Nanobody mutations at a helix-and-strand surface of a thiamine pyrophosphate-binding protein

The surface covered by this nanobody (VHH), on a thiamine pyrophosphate-binding protein from Streptosporangium, combined two short strands, an alanine-rich helix and a helical turn bearing charged side chains. The structures and all effects on binding described here were computed, with none measured in an experiment.

Target sequence, possibly a single domain: MDVIAARETERTPVLAEEVFAAGYDFITGVPDSHLAGFLSGLAEHPRAADRYLPGTREDNCVALAAGAYLAGATPLVFMKSAGLGTCVDALTSLALVYRVPLVLMVSWAGHDGRDVPHHNVIGGPAPAVLDALGIPVLRCRLADPAQVAERLRAALRTARSSRIPVAVLCAPEGA

Starting nanobody: DVQLVESGGGLVQPGGSLRLSCAASESISGFFIMAWYRQGPGEQRELVAVILNNGGTIYADSVKGRFTISRDNAKNMVYLLMSNLRPEDTAVYYCNRGSRKPWGQGTQVTVSS

Co-folded model of the target and the binder:
Amino acid sequence: MDVIAARETERTPVLAEEVFAAGYDFITGVPDSHLAGFLSGLAEHPRAADRYLPGTREDNCVALAAGAYLAGATPLVFMKSAGLGTCVDALTSLALVYRVPLVLMVSWAGHDGRDVPHHNVIGGPAPAVLDALGIPVLRCRLADPAQVAERLRAALRTARSSRIPVAVLCAPEGA
Amino acid sequence: DVQLVESGGGLVQPGGSLRLSCAASESISGFFIMAWYRQGPGEQRELVAVILNNGGTIYADSVKGRFTISRDNAKNMVYLLMSNLRPEDTAVYYCNRGSRKPWGQGTQVTVSS
């Protein structure tokens, strides 16, 4: 009886490529270890050369993205879910009031209790925080890049049609 | 690779003005984002102003109303006009195509009485 060898699966699509193909052309956010695969691919992508501006504070990145939209770009903002707390004022004042169709790519740190304690307090309730702000949430798993890409396309369509922010809440691998 | 050379820095009194220049080694007309950053003593580099290829501009809150970014595609130049300067504007200022390494030498702006 022959031993069945496990064949490696084909490589998943590079998420950074899908982000640009979807029409996102201004990428900002605060780097997070859960997004390392995405951010590494983004850093190597030819179109990121003059379309990717990482920041150090999530609220500043939201404000920058709102400005980018008003200036004629299609922004994407990435962050860990713990960063949502710093963005409440920016999201309420700049995005929701002025009806800016921002898409937030949020890594859902602590949704299963495996992160540091303060991340668990903020990260676990991320859907409730977004709901309280009136921000529609699409969920996906970072282990499934094709699903993440599809959710980012859907979020852009929803944000544009409704002229509101939309979040893609991405569970870390193993969730 | 495009080279970007910053100039125009110097010592200026509070309330004064300076114009920073960024000379590119090749045409900038195709660059989607050109930006100015600054780094103060002991601080992280921070974004100051962005100009898009369509002329749209974005400013950090700390400089809104005082700084103006512009680009002259015919001369391959990007400018930062700084007015009503404050001591906290003291920094090395960097021009960039987006946020690409390597960074240039920068140009020092010192606001001091």

Residues are numbered sequentially along each chain, without an antibody numbering scheme, and all mutations are in the nanobody. At the start, its CDR1 and CDR2 loops rested on a mostly nonpolar patch including target Phe26, Leu53, Leu64 and Ala71, while CDR3 lay beside target Ala49 and Asp50. Each mutant was built on the best design so far and compared with it.

1. With p.Arg97Lys/p.Ser99Ile, predicted binding was reduced. In CDR3, Arg97 had formed a salt bridge with target Asp50, while Ser99 only grazed target Ala49 and Tyr52 to Pro54. Lysine keeps the charge but is shorter and offers fewer hydrogen bonds. The mutant could not be placed reliably, so neither mutation could be singled out.

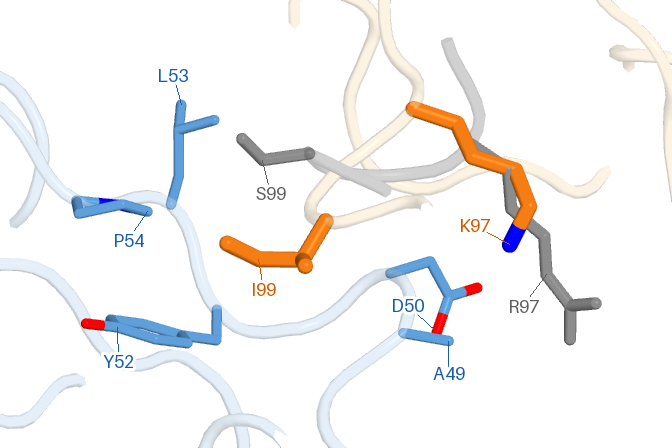
Close-up of p.Arg97Lys/p.Ser99Ile near target Ala49, Asp50 and Tyr52, with old side chains gray, new ones orange and target residues blue. These views use one predicted model apiece and draw its polar contacts as dashes; the description keeps to bonds found in a majority of the models.

2. A large predicted loss followed p.Phe32His/p.Thr57Leu/p.Arg97Ser/p.Arg100Tyr. Phe32 of CDR1 had rested against target Asp25, Arg51 and Ala73, and Arg100 of CDR3 against target Ala49; Thr57 of CDR2 was peripheral. No dependable complex emerged. Making the ring at position 32 more polar while removing the salt bridge may have disturbed both loops.

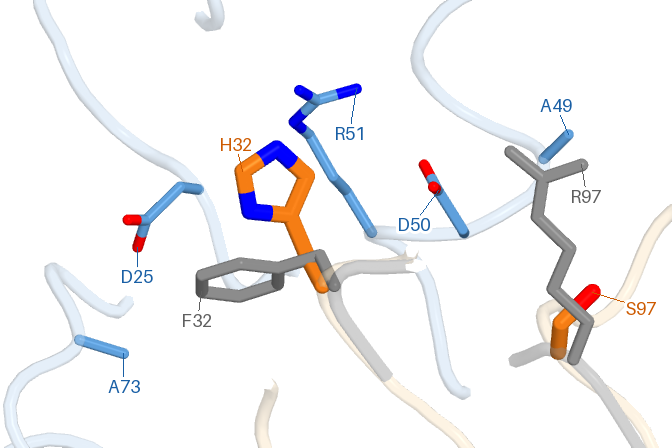
The p.Phe32His and p.Arg97Ser mutations beside target Asp25, Asp50, Arg51 and Ala73.

3. The pair p.Arg97Asn/p.Arg100Asn was predicted to weaken binding greatly. Asparagine is short and neutral, so it could not reproduce the charge pairing of Arg97 with target Asp50 and offered less reach toward target Ala49. That is a plausible cause, though the mutant's position was too uncertain to confirm it.

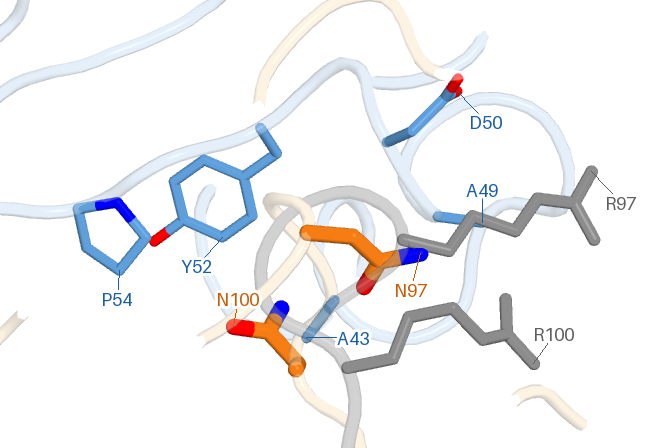
The p.Arg97Asn/p.Arg100Asn pair with target Ala49 and Asp50.

4. Predicted affinity fell sharply with p.Phe32Glu/p.Asn54Ile/p.Ser99Ile. Glutamate put a negative charge where Phe32 had lain near target Asp25 and Asp50. In CDR2, isoleucine lacked the amide with which Asn54 had hydrogen-bonded to the backbone of target Ala71. Either could have mattered, as could the mutation at 99, but the model gave no trustworthy arrangement.

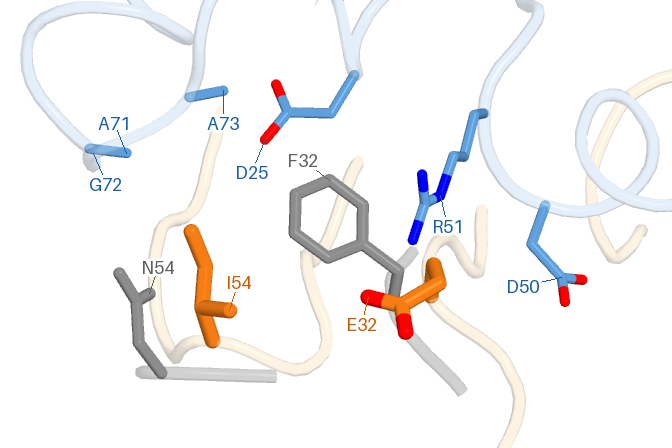
The p.Phe32Glu and p.Asn54Ile mutations near target Asp25, Asp50, Arg51 and Ala71.

5. The mutant p.Phe31Leu/p.Arg97Tyr/p.Arg100Tyr was expected to reduce affinity. Phe31 of CDR1 had only brushed target Asp50, so the loss more likely arose in CDR3, where neutral rings replaced both arginines and gave up the salt bridge. The new contacts could not be established.

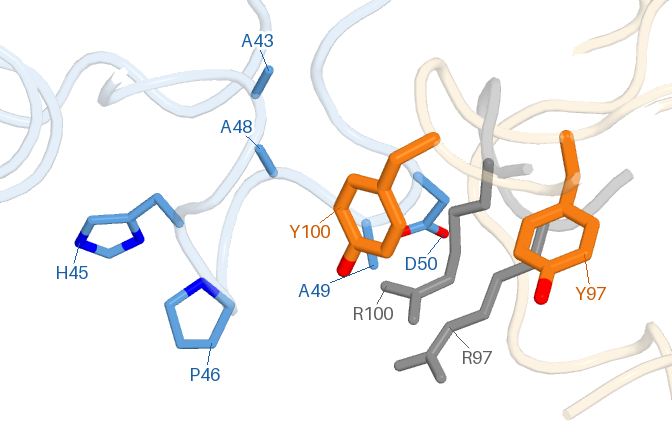
The p.Arg97Tyr and p.Arg100Tyr mutations beside target His45, Ala49 and Asp50.

6. For p.Arg97Trp/p.Arg100Glu, predicted binding was much reduced. Target Asp50 lost its positive partner to a bulky ring, and an acid was introduced close by, at the position that had touched target Ala49. An electrostatic mismatch is a reasonable inference, although the placement was again unreliable.

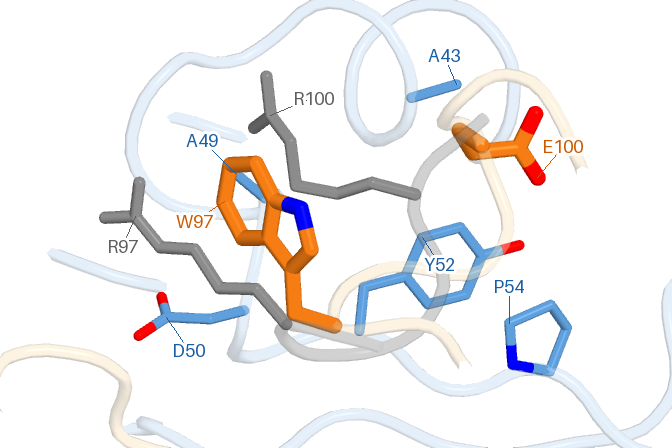
The p.Arg97Trp/p.Arg100Glu pair near target Ala49, Asp50 and Tyr52.

7. Combining p.Phe32Gln/p.Leu52Ile/p.Ile58Tyr/p.Arg100Gln gave a large predicted loss. In CDR2, Leu52 had contacted target Phe26 and Ala71, and Ile58 had fitted against target Phe26, Leu64, Gly67 and Ala68. Reshaping both while replacing the Phe32 ring with an amide may have spoiled the nonpolar fit. Without a credible complex, the individual effects remained unknown, and the starting nanobody stayed the best design so far.

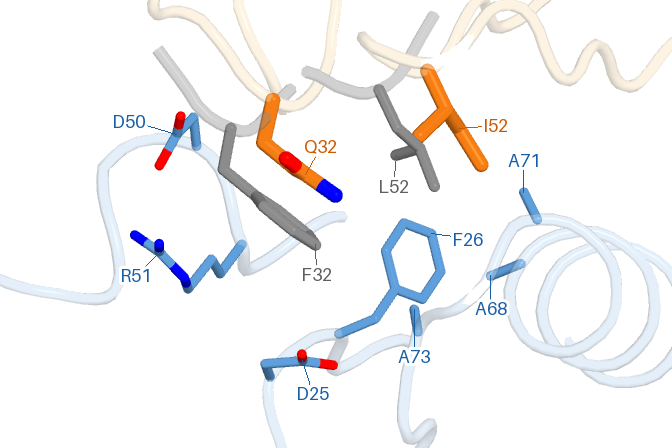
The p.Phe32Gln and p.Leu52Ile mutations with target Phe26, Arg51, Ala68 and Ala71.

8. With p.Leu52Met/p.Ser99Phe, predicted binding was improved. Flexible Met52 gave up leucine's contact with target Phe26 and lay along the helix at target Gly67, Ala68 and Ala71. Where serine had scarcely reached the target, Phe99 leaned on target Tyr52 and Pro54 and made a main-chain hydrogen bond with that tyrosine. Nanobody Arg100 gained a hydrogen bond to the backbone of target His45, while Arg97 kept its salt bridge despite less packing against target Asp50. Added nonpolar contact probably helped, though the two mutations were not separated. Both were carried forward.

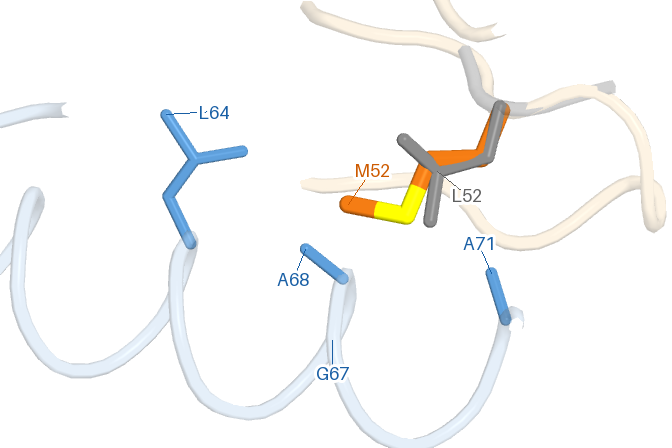
The p.Leu52Met mutation by target Leu64, Gly67, Ala68 and Ala71, with the old binder laid onto the new pose.

9. Predicted affinity dropped steeply with p.Gly30Arg/p.Ile33His/p.Arg97Leu/p.Arg100His. In CDR1, Arg30 stayed as marginal as the glycine had been, and His33 kept target Asp50 and Leu53 but lost Phe26. Leu97 made no salt bridge and only skimmed the surface, while His100 lost the bond to target His45 and found no lasting partner. New contacts elsewhere, such as nanobody Phe99 with target Ala43, apparently did not compensate.

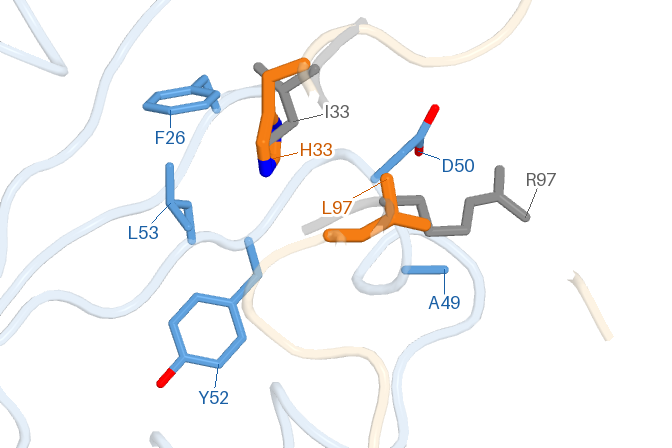
The p.Ile33His and p.Arg97Leu mutations near target Phe26, Ala49, Asp50 and Leu53.

10. The combination p.Phe31Ile/p.Asn54Ile/p.Ile58Phe was predicted to weaken binding markedly. Phe31 had contributed little contact, whereas Asn54 had sat against target Ala71 and Ile58 against target Leu64. A ring at 58 may have crowded the helix, and position 54 lost its polar group, but the complex was too poorly defined to test either idea.

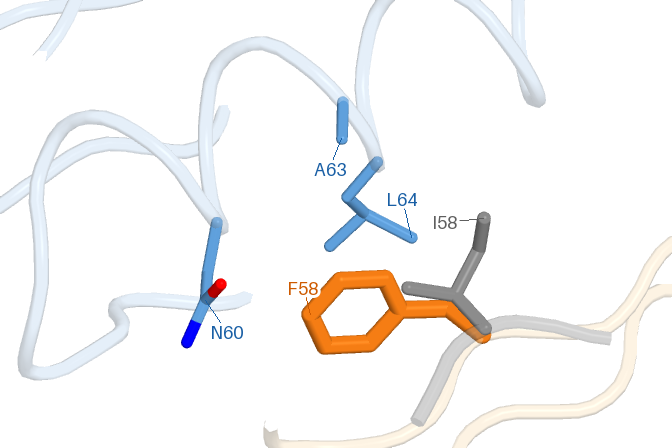
The p.Ile58Phe mutation beside target Asn60, Ala63 and Leu64.

11. A large predicted loss came with p.Asn54Val/p.Gly98Val/p.Phe99Arg. Valine removed the amide beside target Ala71 and added bulk at Gly98, where CDR3 passed close to target Ala49, Tyr52 and Leu53. Arginine replaced the ring that had covered target Tyr52 and Pro54. Any of these could have upset the fit, and no convincing binding mode was found.

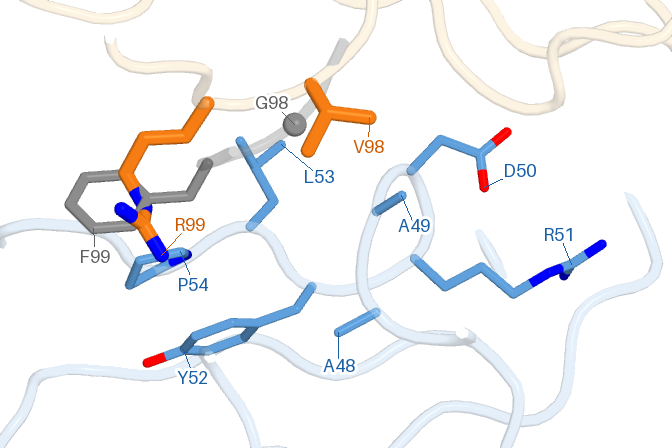
The p.Gly98Val and p.Phe99Arg mutations with target Ala49, Tyr52, Leu53 and Pro54.

12. The mutant p.Phe32Glu/p.Arg97Met/p.Arg100Phe was expected to reduce affinity substantially. Phe32 had by now nestled among target Phe26, Arg51, Ala68, Ala71 and Ala73, a largely nonpolar site that would seem ill suited to glutamate. Neither Met97 nor Phe100 could supply the arginines' polar links to target Asp50 and His45. Where the mutant would sit remained unclear.

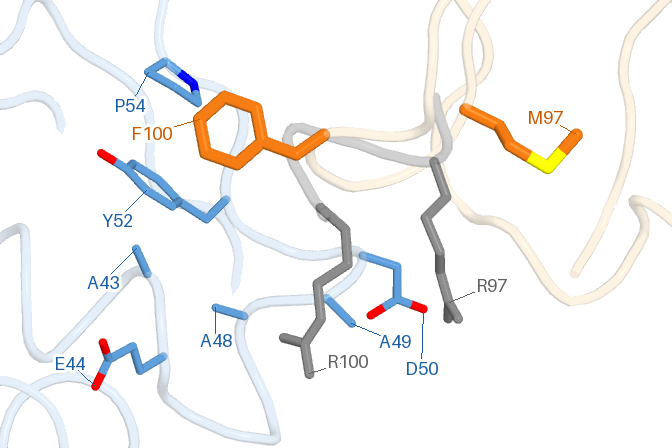
The p.Arg97Met and p.Arg100Phe mutations near target Ala49, Asp50 and Tyr52.

13. Predicted binding was greatly reduced by p.Phe31Glu/p.Arg97Phe. Both positions had been near target Asp50, so the mutations brought a like charge toward that acid while removing its salt-bridge partner. This reading rests on chemistry, since the model could not settle on a placement.

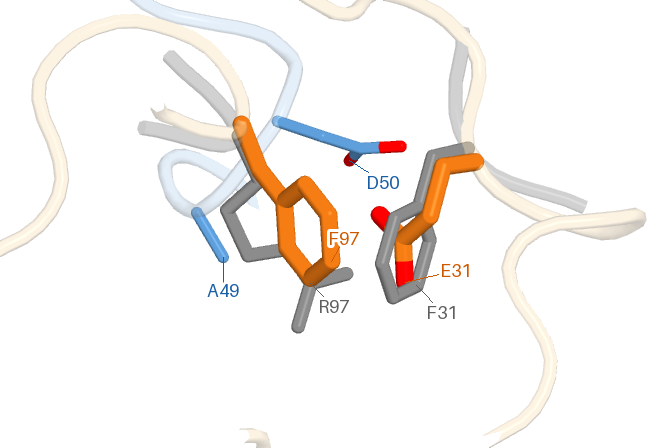
The p.Phe31Glu/p.Arg97Phe pair beside target Ala49 and Asp50.

14. With p.Asn54Gly/p.Ile58Leu/p.Phe99Ala, predicted affinity fell a long way. Gly54 no longer held target Ala71, whereas Leu58 kept target Leu64 and added Ala63. Ala99 still touched target Pro54 but lost both the packing and the main-chain hydrogen bond with target Tyr52. Trimming positions 54 and 99 therefore seemed the likelier cause. The design from mutant 8 remained the best so far.

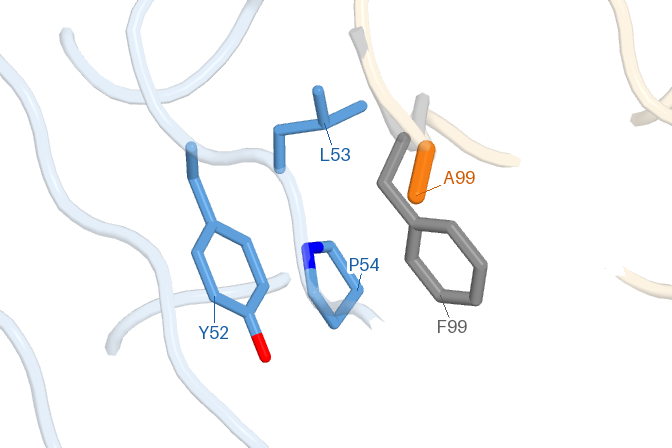
The p.Phe99Ala mutation with target Tyr52, Leu53 and Pro54.

15. With p.Asn53Ser/p.Asn54Tyr/p.Gly56Ala, predicted affinity rose sharply. In CDR2, Ser53 made no persistent contact and Ala56 only grazed target Leu64. Tyr54, however, extended asparagine's contact with target Ala71 across Gly67 and Ala68, and hydrogen-bonded to the backbone of target Leu64 and Ala68. Small helix residues can leave room for a ring and expose backbone to its hydroxyl, making Tyr54 the likeliest contributor, though it was not tested alone. In CDR1, Phe32 left target Ala71 and Ala73 and gained packing on Asp50, while Ile33 added target Arg51 and Tyr52. All three mutations were kept.

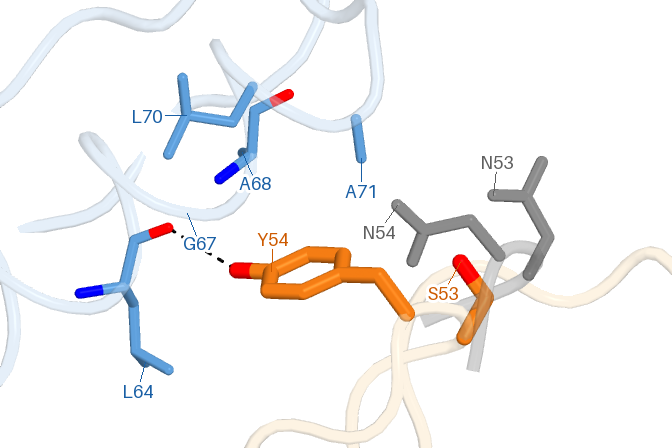
The p.Asn53Ser and p.Asn54Tyr mutations along target Leu64, Gly67, Ala68 and Ala71.

16. The combination p.Ile33Met/p.Met52Tyr/p.Tyr54Asn/p.Arg100Ala was predicted to strengthen binding. Nanobody Met52 had been touching target Phe26 and Leu64; its tyrosine replacement covered target Phe26, Gly67, Ala68 and Ala71 and hydrogen-bonded to the backbone of Leu64. It thus largely took over from Tyr54, while the restored Asn54 bonded to the backbone of target Leu70 and touched Ala71. Met33 kept target Phe26, Arg51 and Leu53 but gave up Asp50 and Tyr52, and Phe32 returned to target Ala71 and Ala73, losing its backbone bond to Asp50. Ala100 exchanged the bond to target His45 for contact with Ala49, suggesting that arginine was dispensable there. This became the best design so far.

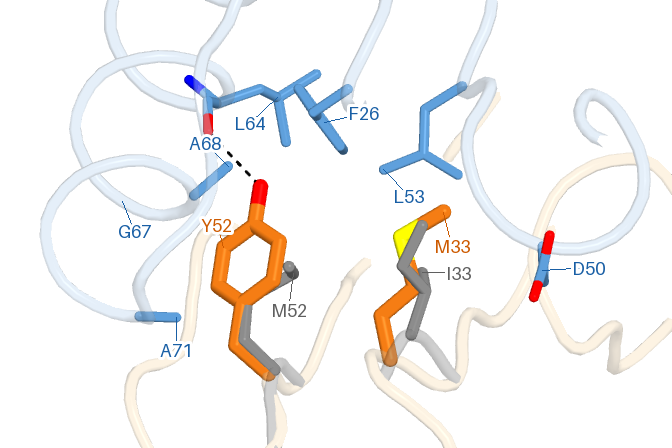
The p.Ile33Met and p.Met52Tyr mutations near target Phe26, Leu53, Leu64 and Ala68, with the old binder laid onto the new pose.

17. For p.Arg97Phe/p.Ala100Ile, predicted binding was strongly reduced. Ile100 touched target Ala49 just as alanine had, while Phe97 lay against target Asp50 with no charge to offer it. The missing salt bridge was the clearest difference and the probable cause. Neither mutation was kept.

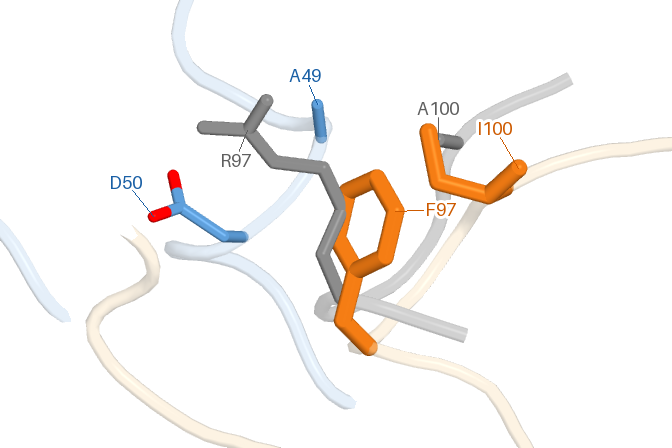
The p.Arg97Phe/p.Ala100Ile pair with target Ala49 and Asp50.

The best design overall was mutant 16, which had a confidently modelled interface and a large predicted gain over the start. Its net mutations were p.Ile33Met/p.Leu52Tyr/p.Asn53Ser/p.Gly56Ala/p.Ser99Phe/p.Arg100Ala.

Final nanobody: DVQLVESGGGLVQPGGSLRLSCAASESISGFFMMAWYRQGPGEQRELVAVIYSNGATIYADSVKGRFTISRDNAKNMVYLLMSNLRPEDTAVYYCNRGFAKPWGQGTQVTVSS

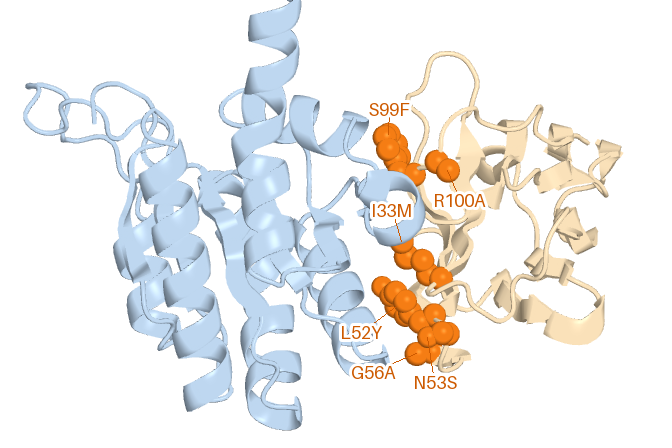
The whole final complex, with the target pale blue, the binder pale orange and side chains that differ from the start as orange spheres.

On the target helix from Leu64 to Ala71, the predictions favored a CDR2 tyrosine that covered the small residues and hydrogen-bonded to the backbone, best placed at 52 with asparagine at 54. They favored nonpolar side chains around it: nanobody Phe32 and Met33 over target Phe26 and Arg51, Leu47 and Val50 over target Leu53 and Leu64, and Ile58 on target Ala63 and Leu64. In CDR3, they favored Arg97 opposite target Asp50 and Phe99 on target Tyr52 and Pro54, with the main chain of Gly98 and Phe99 bonded to target Ala49; alanine sufficed at 100. Framework Asp61 also formed a salt bridge with target Arg57, although it lay near the like-charged target Asp59 and was never varied.

Because mutations always came in groups, the warnings apply to patterns more than to single residues. The predictions argued against replacing Arg97, even with lysine, and against acids near target Asp50. They also disfavored polar replacements for Phe32, aliphatic residues or glycine at 54, rings at 58, and giving up the ring at 99.